A tryptophan set in a long loop, two places from a phenylalanine, is the landmark of this site on a DUF596 domain-containing protein from unclassified Stenotrophomonas.

Target: MDRVAASMRSGHLPIHMTLGPLTNDQLSLFIGEVSMCGIDAVWYKTYDFHPVLGFQKRVEMFLQVISAILERGLAKLQSADQILTAPVEEQVSQFREAWPSADDWDEDFFWVSKSGIGWTPSGLVWIAADGSEFWT

Starting minibinder, 69 residues: MRKPTPNELIYNYRRIYAYASNPELYTKEKLKRLLSAMEFYIKEMEKEKMDPKLISSFKKQYEELKKKV

This is the structural model for those sequences.
């Protein structure tokens, strides 16, 4: 069976349709699959959407999803039990600034670089429909 | 890569500690990388002269997990 046809019948996104930034529909599907998960799940899910992608473009896909999660009010970011209140763009830029270099990045281990350096600035707190918080 | 803030040092340490506390989920190599990251955060907290009681509790956790590797 053609992989594109199987993907549409099963609800999976075809790989070749993700040539640029994720569409709003793709973001909604992506977010649905990582809802209530830790922030590292967002990184690993990018491989399901785009198995072959350059490091910097994959970081930008990750940040697009994080930005959408925050902008849609689905979660907040926290660091050391403190909810971040800066503008979304500033919170997203902290990941970009903190991210290890491509040469030091281990794409199979989100938390710790190849050289043994932890880098992550913040994590997700999901907001349920009743306003309750799920701290990951 | 910018310098972590004090809150980021605490967050990263606690996150990594939670993962390292389930050592059967990881290879020995990945466990050692998690422990290396915990030690890095503790050293950075010392450089930032963060609360010594907090640093001491983190060191105790680190040493206890290190015995399991």
């Amino acid at each position: 069976m053609d992989r594109v046809a199987a993907s549409m019948r099963s609800g999976h996104l075809p790989i070749h349709m993700t040539l640029g930034p994720l569409t709003n529909d793709q973001l909604s599907l992506f977010i649905g699959e990582v809802s209530m998960c830790g922030i590292d799940a967002v990184w690993y899910k990018t491989y399901d959407f785009h198995p072959v992608l350059g490091f910097q473009k994959r970081v930008e896909m990750f940040l697009q999803v994080i930005s959408a999660i925050l902008e849609r009010g689905l979660a907040k970011l926290q660091s050391a039990d403190q909810i971040l209140t800066a503008p979304v763009e500033e919170q997203v830029s902290q990941f970009r600034e903190a991210w290890p270099s491509a040469d030091d990045w281990d794409e199979d281990f989100f938390w710790v670089s190849k050289s043994g350096i932890g880098w992550t600035p913040s994590g997700l707190v999901w907001i349920a429909a009743d306003g309750s918080e799920f701290w990951t | 890569m910018r310098k972590p803030t004090p809150n980021e040092l605490i967050y990263n340490y606690r996150r990594i500690y939670a993962y390292a506390s389930n050592p059967e989920l990881y290879t020995k190599e990945k466990l050692k990388r998690l422990l290396s990251a915990m030690e890095f955060y503790i050293k950075e907290m010392e450089k930032e002269k963060m609360d010594p009681k907090l640093i001491s509790s983190f060191k105790k956790q680190y040493e206890e997990l290190k015995k399991k590797v």

Every structure and binding outcome here is computed rather than measured. Each design is compared with its parent, the best design so far, and all mutations are in the binder.

Would I10→Y/Y11→F/R33→D be predicted to bind less well than the starting binder? In helix 1, I10 touches target A80, while Y11 lies against target Q78, S79 and T120–G123, hydrogen-bonding to the G123 backbone. R33, in helix 2, salt-bridges to target D106, contacts F109 and bonds to the V112 and S113 backbone.

Result: Yes, it is predicted to bind less well, and no reliable pose emerges. Placing an acid near target D106 may hurt, but that mutation is not isolated.

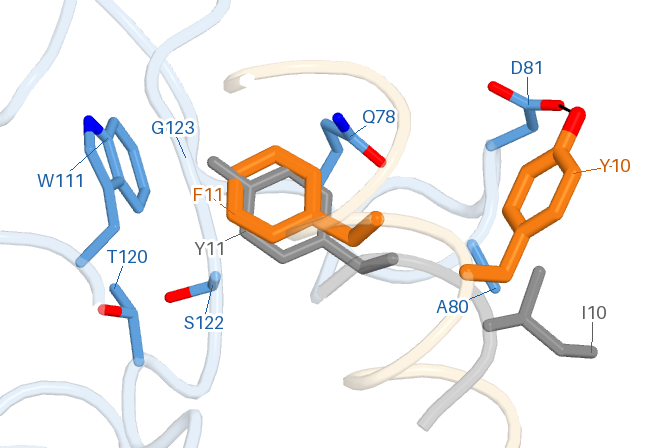
Y11→F and I10→Y (old side chains gray, new ones orange) with target residues in blue, including Q78, A80 and G123. Here and below, any dashes link polar atoms that lie close in one sampled model; the discussion ignores those that don't recur across predictions.

Is M45→L favourable or unfavourable for predicted binding? M45, in helix 2, has no lasting contact with the target.

Result: Neither; the prediction looks neutral, and the parent stays. Leucine also makes no lasting contact, which probably explains this.

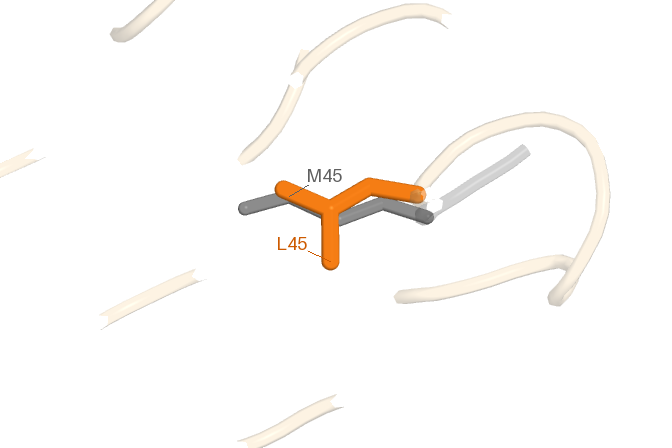
M45→L, with no target residue near enough to draw.

Does Y11→F/R15→Q/F40→Y weaken modelled binding? Y11 bonds to the target's G123 backbone. R15, in helix 1, touches target W111 and bonds to the T136 backbone, and F40, in helix 2, rests on target I117.

Result: No, it strengthens predicted binding and becomes the parent. Both backbone bonds go, but F11 adds target W111 to its packing and Q15 still touches that ring. Y40 only grazes I117. Packing around the tryptophan may outweigh the lost bonds, though no single mutation can be credited.

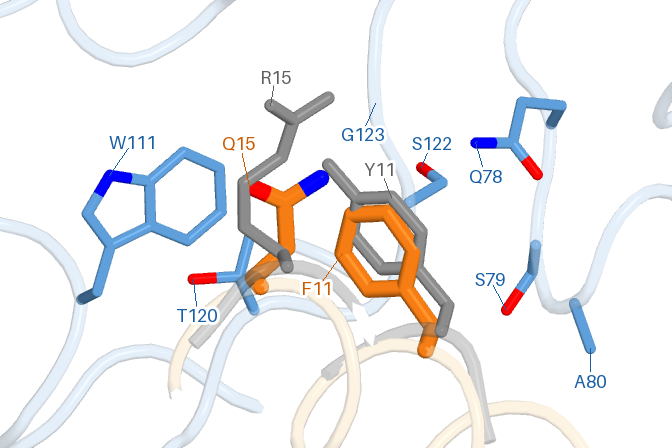
Y11→F and R15→Q near target Q78, W111 and G123.

Would R2→K/E8→W/F11→A be expected to bind less well than the parent? R2, in the opening loop, hydrogen-bonds to target Q94 and salt-bridges to E97. E8, in helix 1, touches target P121, and F11 contacts target Q78, S79, W111 and T120–G123.

Result: Yes, far less well in the prediction, with no dependable pose. Losing the ring at 11 is one plausible cause among the three changes.

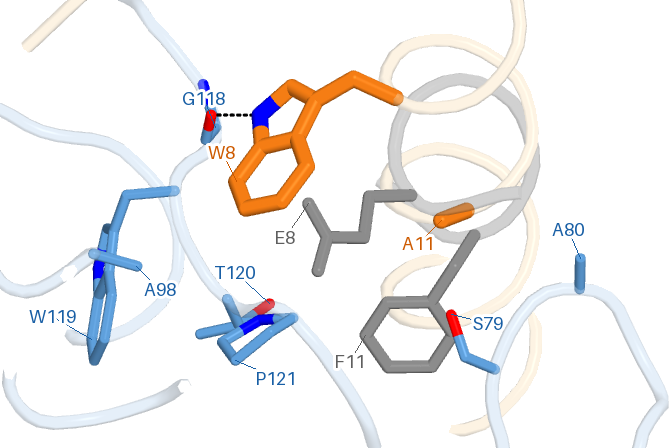
F11→A and E8→W near target S79, T120 and P121.

Is N7→D/F11→Y/A37→P predicted to be favourable or unfavourable? N7, in helix 1, touches target A80, F11 lies along target T120–G123, and A37, in helix 2, brushes target V112 and G116.

Result: Strongly unfavourable, as modelled, and the binder cannot be placed with confidence. Proline lacks a backbone NH and may distort helix 2, although D7 could also contribute.

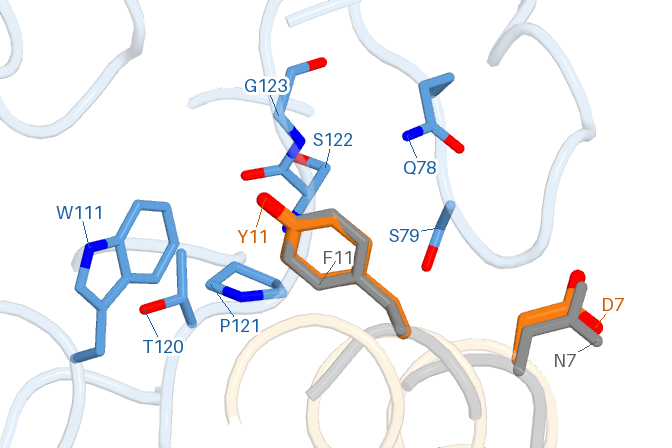
F11→Y and N7→D near target S79, W111 and P121.

Does Y19→F weaken predicted binding? Y19, in helix 1, packs against target F109 and W111 and hydrogen-bonds to target D40 and W111.

Result: No, computed binding strengthens, and the mutation is kept. F19 retains both aromatic contacts, and binder Y40 settles onto target I117. The hydroxyl's bonds may not have repaid the cost of shedding water.

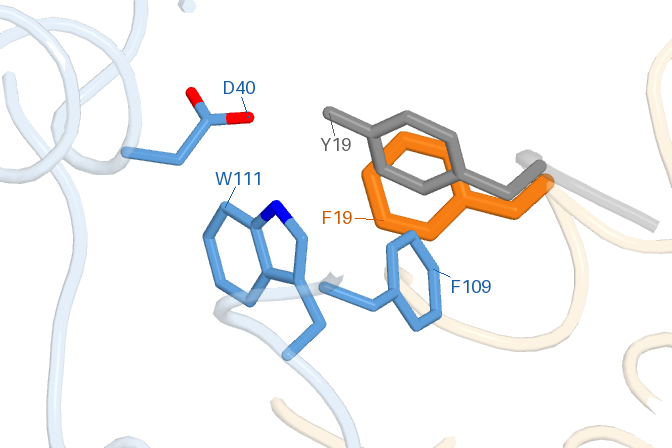
Y19→F beside target D40, F109 and W111.

Would F11→Y/F19→E/Y41→V be expected to bind less well than the parent? F11 contacts target Q78, S79, W111 and T120–G123, and F19 meets target F109 and W111. Y41, in helix 2, rests on target G118 and bonds to the G118 and W119 backbone.

Result: No, it is predicted to bind far better and becomes the parent. Y11 keeps target S79 and T120–G123, E19 keeps W111, and V41 hardly reaches G118. Binder R2 gains contacts with target Q94, and binder N7 with S79, while binder M1 loses several. A smaller residue at 41 may let the binder seat better, but the three effects cannot be separated here.

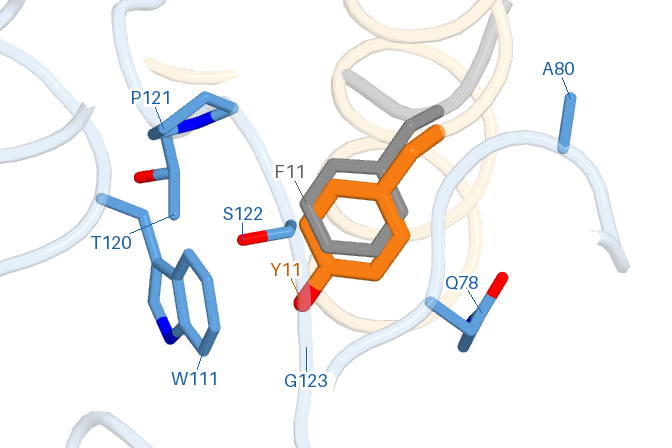
F11→Y with target W111 and T120–G123.

Is Y11→L favourable or unfavourable for computed binding? Y11 spans target S79 and T120–G123.

Result: Strongly unfavourable for predicted binding. L11 reaches only target P121 and S122, and binder R2 loses target Q94. A branched side chain apparently cannot cover this loop as a broad, flat ring does.

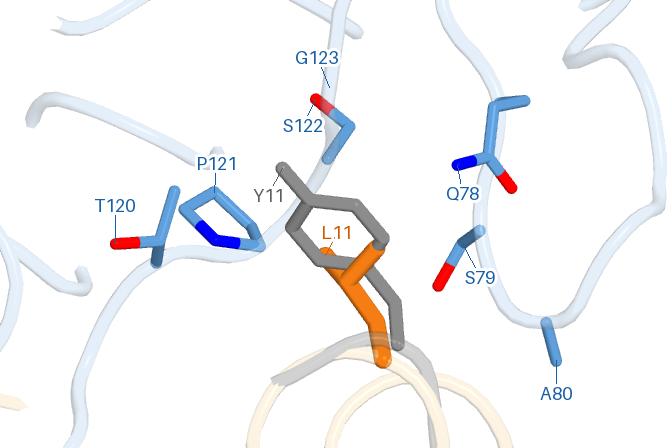
Y11→L with target S79 and T120–G123.

Does E8→N weaken predicted binding? E8 leans on target P121.

Result: No, modelled binding looks unaffected, and the parent stays. N8 keeps that contact and hydrogen-bonds to target S79 and the P121 backbone. Binder R2 loses backbone bonds to target Q94 and E97, so gains and losses may cancel.

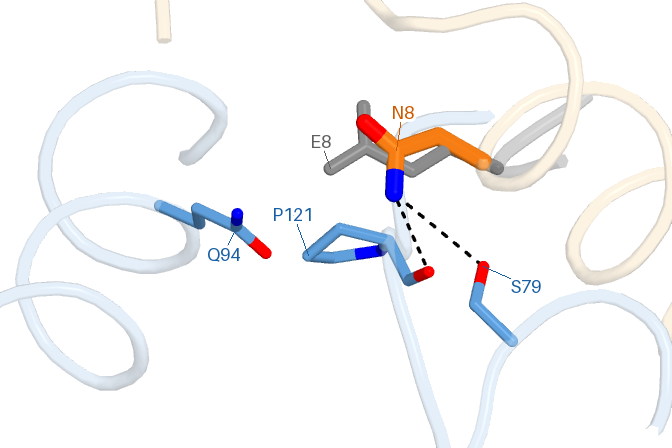
E8→N near target S79, Q94 and P121.

Would E8→L/R33→L/A37→I be predicted to bind less well than the parent? E8 touches target P121, and R33 holds target D106, F109, V112 and S113. A37 sits against target V112 and shares a backbone hydrogen bond with G116.

Result: Yes, it is expected to bind far less well, and no trustworthy pose is found. Leucine cannot make arginine's polar bonds, and isoleucine may crowd the target loop.

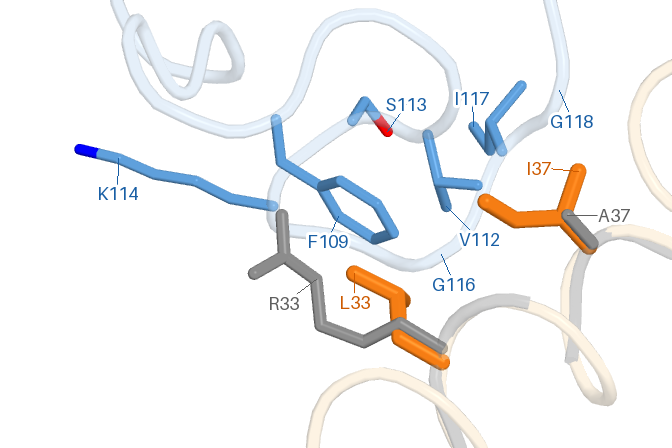
R33→L and A37→I laid onto the parent's pose, near target F109, V112 and G116.

Is M1→I/N12→S/K30→L expected to be favourable or unfavourable? M1 touches target P100. N12, in helix 1, contacts target G118 and W119 and bonds to the T120 backbone. K30, in helix 2, lies on target F109 and bonds to the D108 backbone.

Result: Highly unfavourable in the prediction. I1 just brushes target S101, S12 scarcely meets G118, and L30 contacts D108 and F109 without a hydrogen bond. Binder R33 also loses its backbone bonds. Together, the mutations probably loosen the hold on the target's main chain.

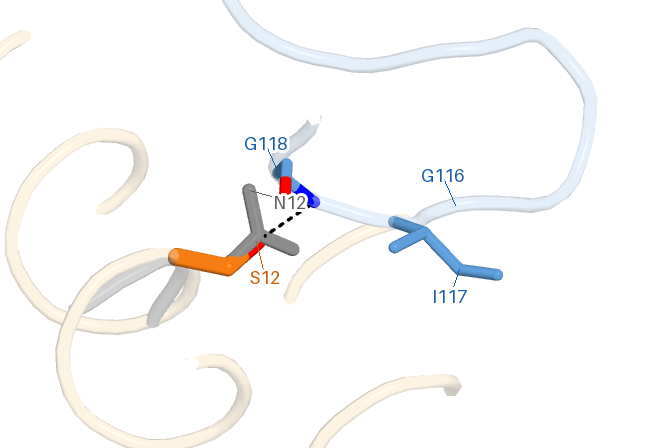
N12→S near target G116, I117 and G118, with the parent laid onto the new pose.

Does R2→M/Y11→H/R14→Q weaken computed binding? R2 engages target Q94 and E97, Y11 covers target S79 and T120–G123, and R14, in helix 1, salt-bridges to target D81.

Result: Yes, predicted binding falls sharply. M2 grazes target E97, H11 keeps only S122, and Q14 has no stable partner. Lost charge pairing and a smaller ring are both likely contributors.

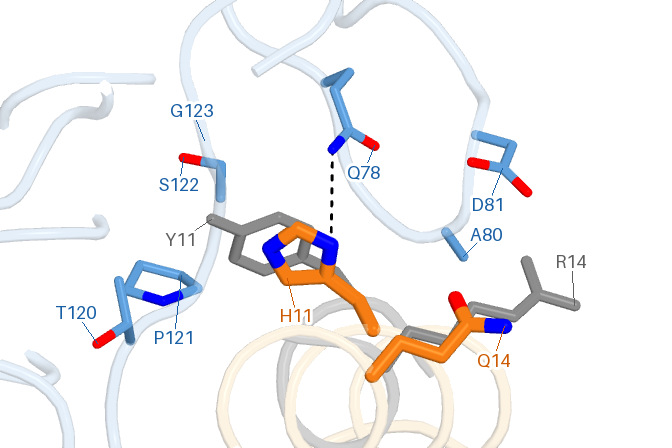
Y11→H and R14→Q near target D81, P121 and S122.

Would E8→D be expected to bind less well than the parent? E8 rests against target P121.

Result: Yes, far less well, as computed. D8 still touches P121, while binder R2 loses its bond to target Q94 and binder N7 leaves target S79. Since the similarly sized asparagine is tolerated, the contacts do not explain so large a drop.

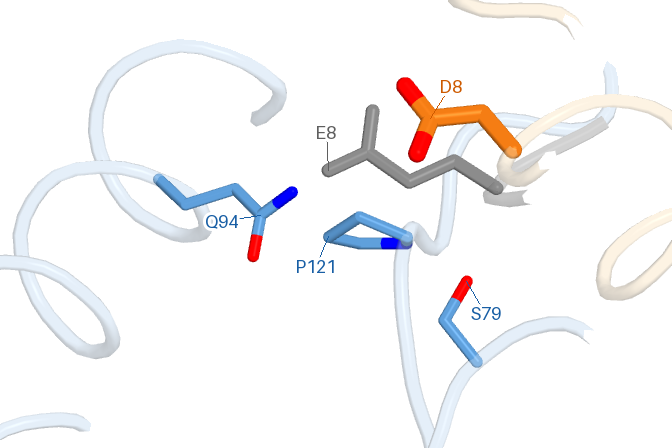
E8→D near target S79, Q94 and P121.

Is E8→I/R33→Q/Y40→H predicted to be favourable or unfavourable? E8 touches target P121, R33 links target D106, F109, V112 and S113, and Y40 lies on target I117.

Result: Very unfavourable for modelled binding. I8 and H40 keep their partners, but Q33 loses all four and merely skims target K114. That suggests a need for arginine's reach and charge, although binder R2 loses contacts too.

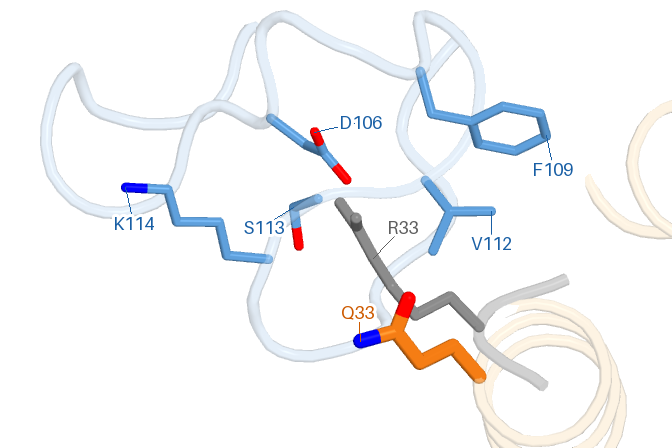
R33→Q with target D106, F109 and V112–K114.

Does N7→W/I16→L/Y40→M weaken modelled binding? N7 contacts target S79 and A80, I16 in helix 1 lightly meets target W111 and G118, and Y40 touches target I117.

Result: Yes, it is predicted to weaken it greatly. W7 adds target Q78, L16 packs against W111 and V112, and M40 shifts to G116. Binder R2 loses contacts with target Q94 and E97, and binder E19 nears the like-charged target D40. These shifts may outweigh the added packing.

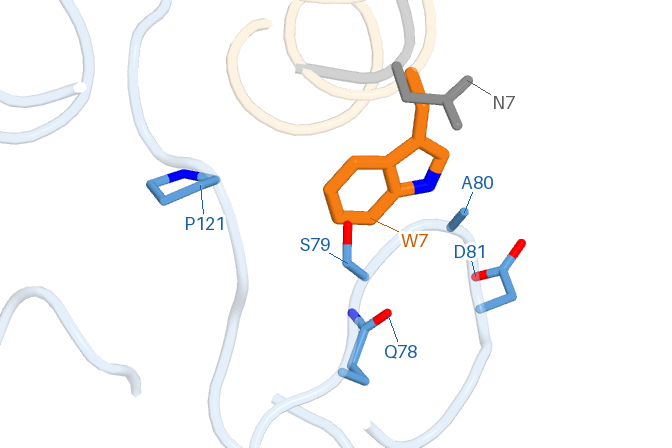
N7→W near target Q78, S79 and A80, with the parent laid onto the new pose.

Would V41→F be expected to bind less well than the parent? V41 makes only glancing contact with target G118.

Result: Yes, less well in the prediction. F41 packs against G118, but binder N12 loses that contact and binder R2 loses its bond to target Q94. Bulk here may disturb other contacts, consistent with the earlier gain in the design containing Y41→V.

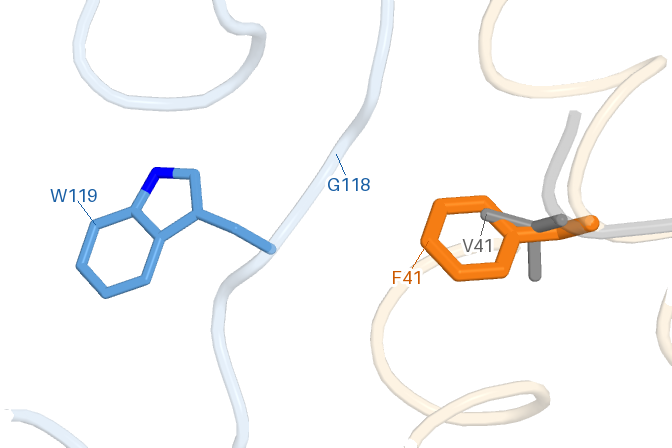
V41→F beside target G118 and W119.

The best design overall is R15→Q/Y19→E/F40→Y/Y41→V, with Y11 restored. It is predicted to bind far better than the start, with a confidently modelled interface.

Final sequence: MRKPTPNELIYNYRQIYAEASNPELYTKEKLKRLLSAMEYVIKEMEKEKMDPKLISSFKKQYEELKKKV

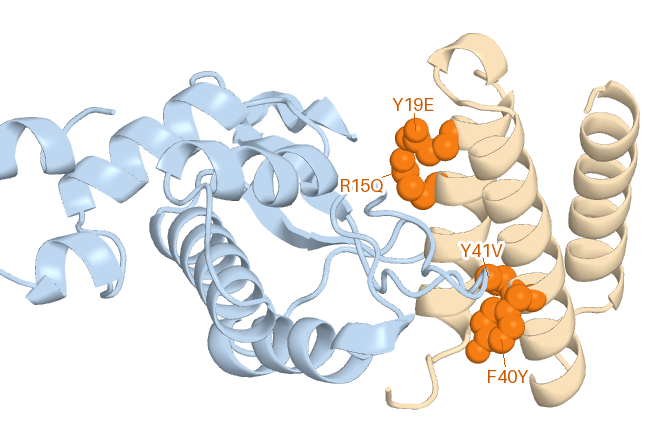
The final complex, with the target pale blue, the binder pale orange and side chains that differ from the start as orange spheres.

The predictions favour a binder with tyrosine or phenylalanine at 11, lying across target T120–G123. They also favour arginines at 2, 14 and 33, paired with target E97, D81 and D106, and hydrogen bonds from binder N12, K30 and R33 to the target backbone, though this evidence comes from combined mutations. In the best model, binder Q15 and E19 meet target W111, binder Y26, K30, R33 and L34 surround target F109, and binder Y40 covers target I117.

Near the target's G116 and G118, small side chains appear to suit: alanine at 37, and valine over phenylalanine at 41. Position 8 accepts glutamate or asparagine. The predictions argue against leucine at 11 and aspartate at 8 and, less directly, against alanine or histidine at 11, proline or bulk at 37, and any loss of the three salt bridges.